# Side-chain swaps in a minibinder against PqqD

Target, the pyrroloquinoline quinone biosynthesis peptide chaperone PqqD from Pseudomonadota: MRRGEVGASKTLSRADRPRLPAYVRLQRDETRESWVLQGPERVLLLDETSKEILDLCNGERSVAAIVTMLCEAYDAPVAVIEQDVLAVLRLLADKRLLDWRASDETA

Starting design, a 65-residue minibinder: PYYFEEEVEGEGEEYRLSVEVQLSLFRENFEEFIEMVRRGASEEEILRNARDLVEFLRIFLERRQ

The predicted pose of the binder on its target:
């Protein structure tokens, strides 16, 4: 599937600045004792790593910047961390639980 | 606390919300939007929030298409 068919969007990349839309909330679910991402029609249970990634998604930090910050906490190659971050964020974007600002969107 | 109507098979663990819960969440988001406008939020912030509200409704309408 390529861009231009039905207004298809670009794939989130390392230069983009991920954000949670206003209608998506990162919340603690006391019943399940886990973090959840509450969206408009579904709730997604998060593992610890996904929660840590989303805490850094403020619409101003690029994926690359997020990866740099996470590398300070994990003993793993930067490329591996970046691949994992992109996989999480792309999955959430496919579920319409995450949006992003392109790197070339400036005021 | 909010409860789910059914579980959805997929990547990771997720649960769907009932239509009534979904509409209640939209109402909450819409009320927050009205309040930010009353507070005098910038035009940029208002437009971004408005686009998010449109996306909420689009998701609601497209859920099973």
């Amino acid at each position: 599937m390529r861009r231009g068919e039905v207004g298809a969007s670009k794939t989130l990349s390392r230069a983009d600045r991920p954000r949670l839309p206003a209608y998506v909330r990162l919340q603690r679910d006391e019943t399940r004792e886990s973090w959840v991402l509450q969206g408009p029609e579904r709730v997604l249970l998060l593992d610890e790593t996904s929660k840590e990634i989303l805490d850094l998604c403020n619409g101003e930090r690029s994926v690359a910047a997020i990866v740099t910050m996470l590398c300070e906490a994990y003993d793993a190659p930067v490329a591996v961390i970046e691949q994992d971050v992109l996989a999480v964020l792309r999955l959430l974007a496919d579920k319409r639980l995450l949006d992003w600002r392109a790197s070339d969107e400036t005021a | 606390p909010y409860y789910f109507e059914e579980e959805v098979e997929g990547e990771g663990e997720e649960y769907r919300l009932s239509v009534e819960v979904q509409l209640s969440l939209f109402r909450e988001n819409f009320e927050e939007f009205i309040e930010m406008v009353r507070r005098g939020a910038s035009e940029e912030e208002i437009l971004r929030n408005a686009r998010d509200l449109v996306e909420f409704l689009r998701i609601f309408l497209e859920r099973r298409q």

The site had two neighboring parts. A binder strand paired with the target's backbone from Glu41 to Leu45, while binder helices lay against the target's Pro21, Ala22, Tyr23 and Pro40, a patch bordered by Arg19, Arg25, Arg96 and Arg101. All structures and binding effects were computed from models, not measured. Each variant was compared with the working design, the best up to that point. Swaps always name binder residues.

## The Ala22–Tyr23 patch and the strand edge

Asn49Leu ranked about level with the starting design and was not kept. Both side chains, on the binder's second helix, only grazed the target's Ala22, so leucine probably had little surface to bury.

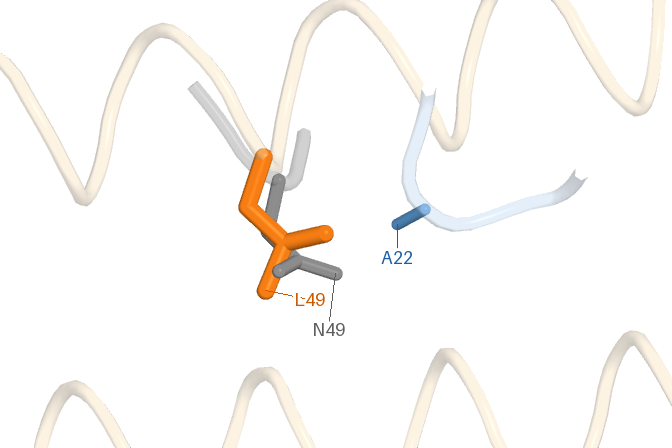
Asn49Leu beside the target's Ala22, with the old side chain in gray, the new one in orange and target residues in blue. These views use one predicted model apiece and draw its polar contacts as dashes; the discussion ignores those that don't recur across predictions.

Glu13Arg ranked higher and became the working design. This loop residue kept its backbone hydrogen bond to the target's Leu45 but stopped packing against that residue, while binder Gln22 gained contact with target Pro40. Arginine formed no salt bridge, and the contacts did not clearly explain the gain.

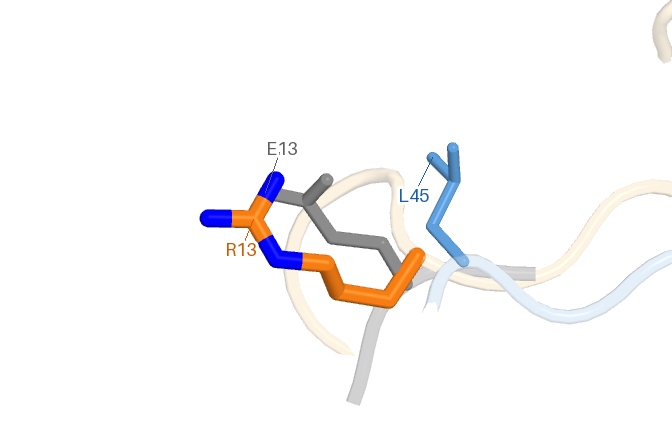
Glu13Arg next to the target's Leu45.

With Asn29Trp, predicted affinity fell. Asparagine, on the first helix, had rested on the target's Tyr23 and hydrogen-bonded to its Arg25. Tryptophan touched both Ala22 and Tyr23 but lost the hydrogen bond, suggesting that added bulk was a poor substitute for a small polar group.

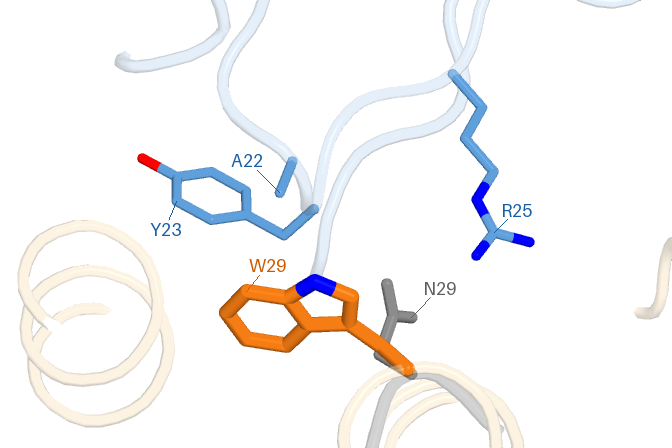
Asn29Trp with the target's Ala22, Tyr23 and Arg25.

Glu14Lys was predicted to bind far worse. The glutamate, on the binder's strand, had packed against the target's Arg42 and Leu44 and formed salt bridges with Arg42 and Lys95. The lysine variant could not be placed reliably, so its contacts were unknown. A positive charge between those basic residues likely turned attraction into repulsion.

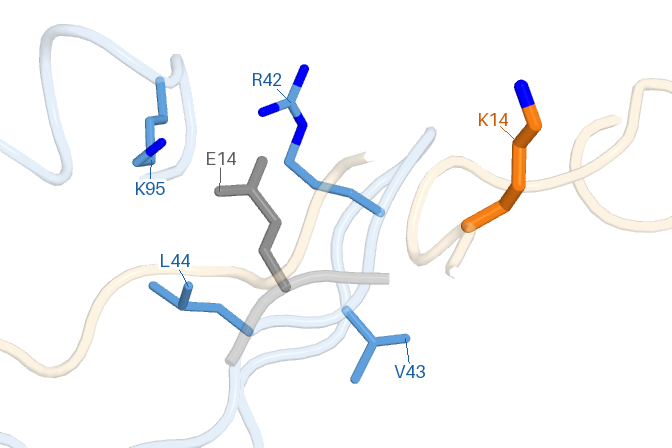
Glu14Lys laid onto the earlier design's pose, with the target's Arg42, Val43, Leu44 and Lys95.

Arg16Tyr left the ranking essentially unchanged, and arginine stayed. This strand arginine sat near the like-charged target Arg42, whereas tyrosine hydrogen-bonded to Arg42 and packed against it and Glu41. However, binder Glu14 stopped packing on Arg42 and binder Gln22 left Pro40, which may have offset the benefit.

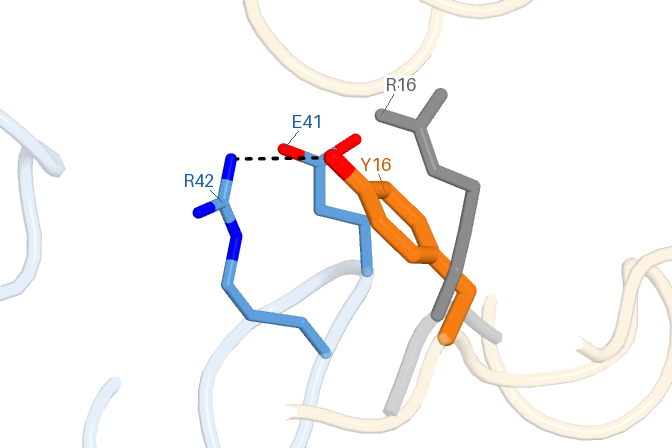
Arg16Tyr beside the target's Glu41 and Arg42.

## Around Arg19, Arg25 and the Gly39–Glu41 loop

Arg48His was inferior by the score. On the second helix, arginine had packed against the target's Arg19 and lain close to its Arg101. Histidine kept the packing, added a hydrogen bond to Arg19 and removed the like-charge pairing. These changes looked favorable and did not account for the decline.

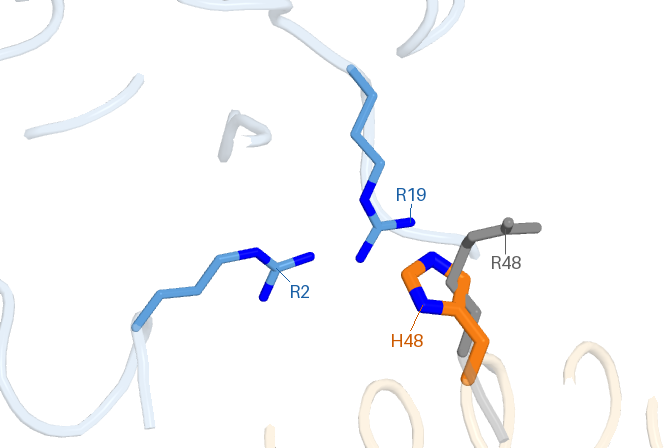
Arg48His with the target's Arg2 and Arg19.

Leu17Gln also ranked lower. Leucine, just past the binder's strand, had packed against the target's Glu41, Arg42 and Val43. Glutamine kept the backbone hydrogen bond to Glu41 and added a hydrogen bond to the backbone of Gly39, but no longer touched Arg42. The polar contact apparently could not replace leucine's nonpolar fit.

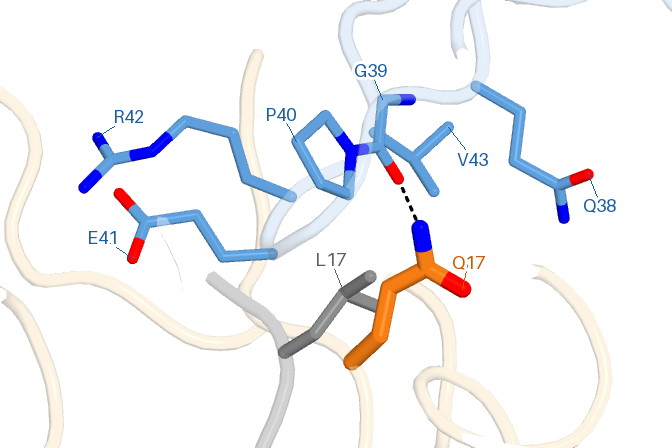
Leu17Gln along the target's stretch from Gln38 to Val43.

Predicted affinity dropped with Asp52Glu. The second-helix aspartate had formed a salt bridge with the target's Arg19, hydrogen-bonded to the backbone of Ala22 and packed on Pro21, Ala22 and Tyr23. Glutamate kept the polar links but lost packing on Ala22. Binder Gln22, Asn29 and Arg48 lost packing too, although Arg63 picked up target Glu41. The extra methylene probably disturbed a close fit.

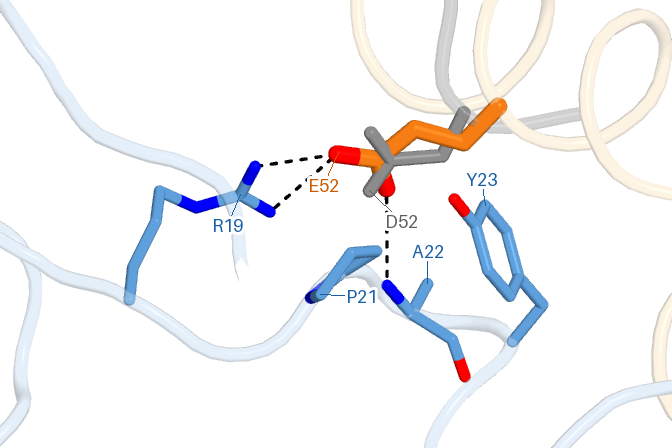
Asp52Glu with the target's Arg19, Pro21, Ala22 and Tyr23.

Asn29Asp was predicted to bind worse. Aspartate stayed on the target's Tyr23 and turned the hydrogen bond with Arg25 into a salt bridge, so the contacts offered no obvious cause. Since tryptophan had also fared worse, the position seemed to suit a small, neutral amide.

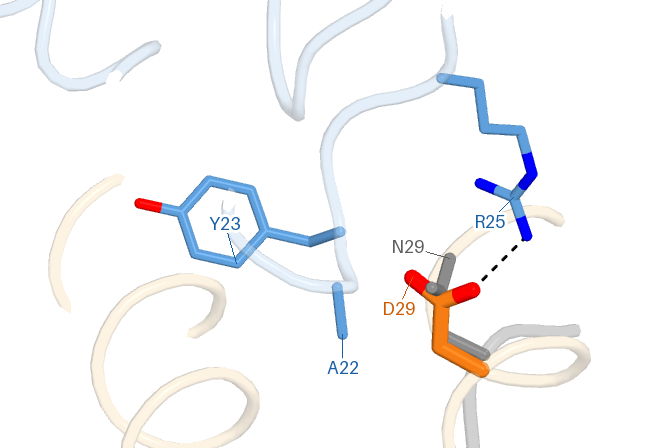
Asn29Asp near the target's Ala22, Tyr23 and Arg25.

Glu55Met was superior by the score and was carried forward alongside Arg13. The second-helix glutamate had packed on the target's Tyr23 and formed a salt bridge with its Arg96. Methionine gave up that bridge and packed on both residues, while binder Asn29 lost its hydrogen bond to Arg25. A flexible nonpolar chain plausibly suited the tyrosine ring and the aliphatic stem of the arginine better than a carboxylate did.

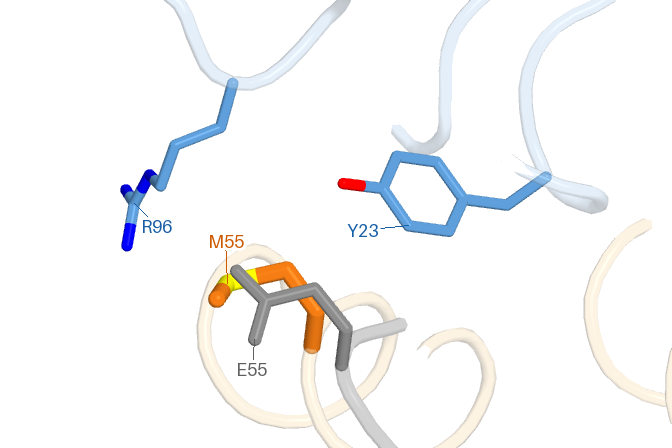
Glu55Met with the target's Tyr23 and Arg96.

Leu17Ala ranked far lower. Alanine retained its backbone bond and packing with the target's Glu41 but reached neither Arg42 nor Val43. The binder shifted, and despite new contacts elsewhere, its Leu25, Asn29 and Met55 came away from target Gln38, Tyr23 and Arg96, respectively. Together with the glutamine result, this suggested that a sizable hydrophobic side chain here helped seat the binder.

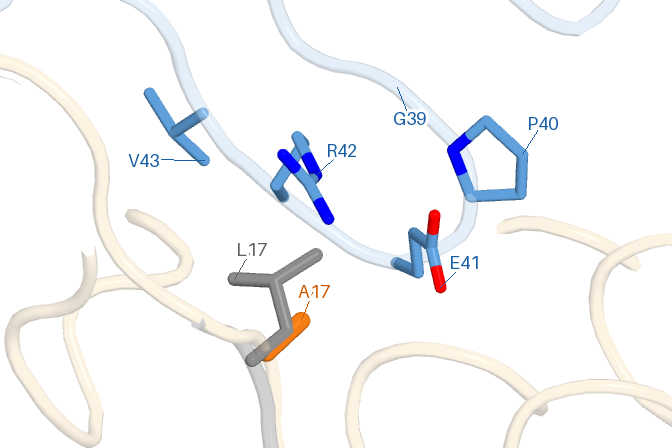
Leu17Ala along the target's stretch from Gly39 to Val43.

## The binder's N-terminal loops

Tyr2Arg made no appreciable difference to predicted affinity and was set aside. Neither residue touched the target consistently, which likely explained why such different side chains were tolerated.

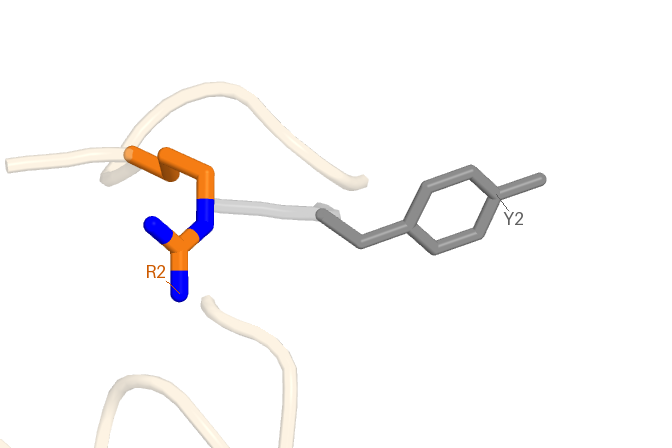
Tyr2Arg, with the old binder laid onto the new pose and no target residue close enough to draw.

Glu11Asp likewise ranked about the same and was not adopted. In the working design, this loop glutamate lay near the target's like-charged Asp47. The shorter aspartate had no stable contact, so that repulsion was presumably minor.

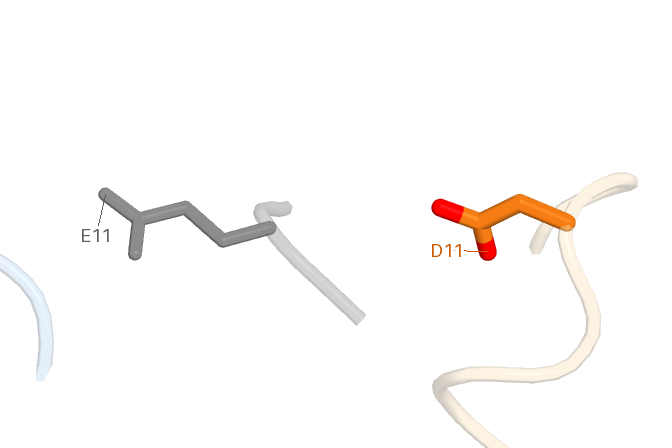
Glu11Asp, with the old binder laid onto the new pose and no target residue near enough to show.

Glu9Trp lowered predicted affinity. The loop glutamate had formed a salt bridge with the target's Lys95, whereas tryptophan found no lasting partner. The pose moved, and binder Leu17 lost its packing on target Val43. The acid may have helped hold the neighboring strand in place.

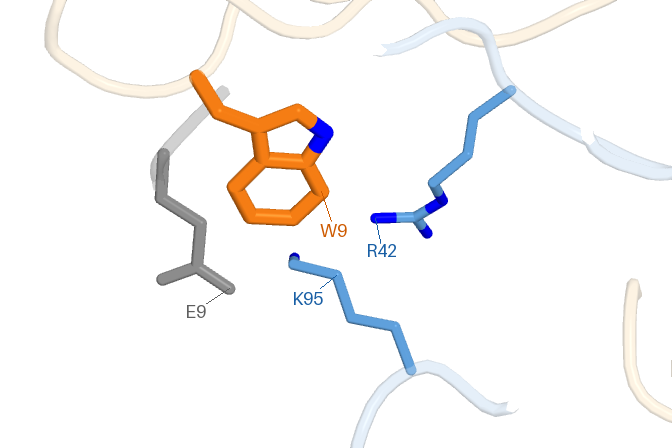
Glu9Trp with the target's Arg42 and Lys95.

## The second helix and the target's arginines

Arg63Ser was predicted to bind better and joined the working design. Near the end of the second helix, arginine had formed a salt bridge with the target's Glu41 but also sat close to its Arg42 and Arg96. Serine still touched Glu41, and binder Phe4 gained packing on target Val43. Relief from repulsion may have outweighed the lost bridge.

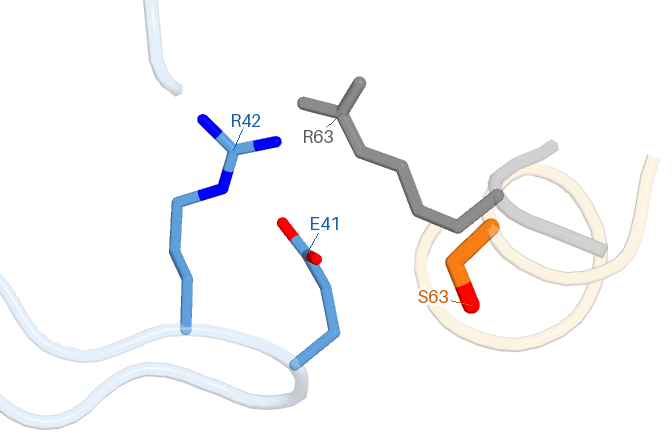
Arg63Ser beside the target's Glu41 and Arg42.

Predicted affinity rose with Arg48Glu, which was kept. Arginine had faced the like charges of the target's Arg19 and Arg101. Glutamate formed salt bridges with both and still packed on Arg19, although binder Phe4 lost its contact with Val43. Because histidine had ranked lower here, the gain seemed to require a complementary charge, beyond simply removing the positive one.

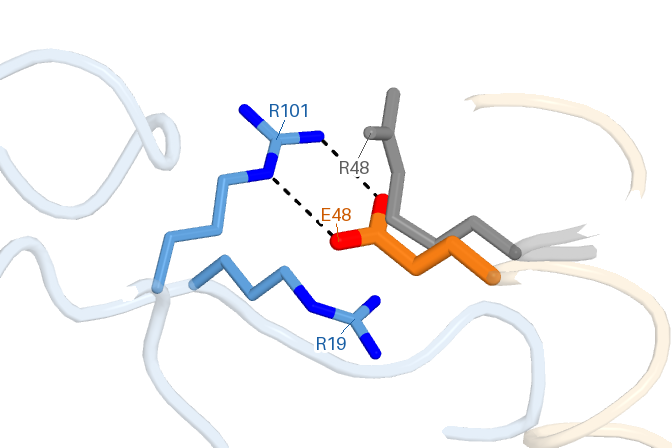
Arg48Glu with the target's Arg19 and Arg101.

## The resulting interface

The best design overall carried Glu13Arg/Arg48Glu/Glu55Met/Arg63Ser. It ranked far higher than the starting design, and its interface was modelled with confidence.

Final sequence: PYYFEEEVEGEGREYRLSVEVQLSLFRENFEEFIEMVRRGASEEEILENARDLVMFLRIFLESRQ

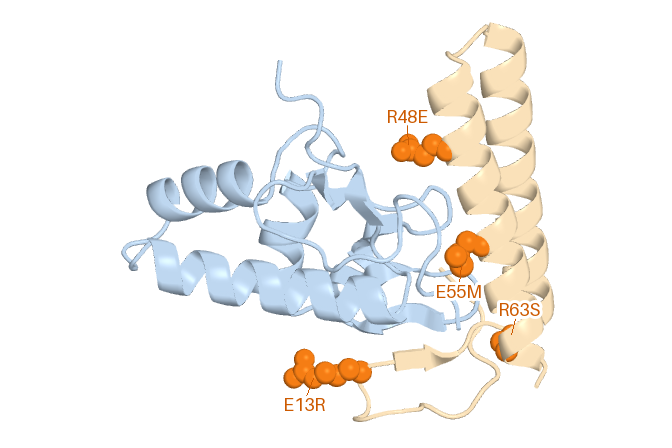
The whole final complex, with the target in pale blue, the binder in pale orange and the side chains that differ from the start as orange spheres.

Along the strand edge, the predictions favored backbone pairing of binder residues 13, 15 and 17 with the target's Leu45, Val43 and Glu41. They called for an acid at 14 facing target Arg42 and a hydrophobic side chain such as leucine at 17. Glutamate was preferred to tryptophan at 9, and arginine to glutamate at 13, the latter for unclear reasons.

On the helices, the predictions favored a short aspartate at 52 and a glutamate at 48 against the target's Arg19, with Glu48 also reaching Arg101. Nonpolar Met55 covered target Tyr23 alongside binder Phe56 and Ile59, which were never varied. Small, neutral polar residues did best at 29 and 63.

The choices to avoid, by these predictions, were positive charges facing the target's basic clusters at 14, 48 and 63, a small or polar residue at 17, a longer acid at 52, and bulk or negative charge at 29. The swaps tried at 2, 11, 16 and 49 mattered little.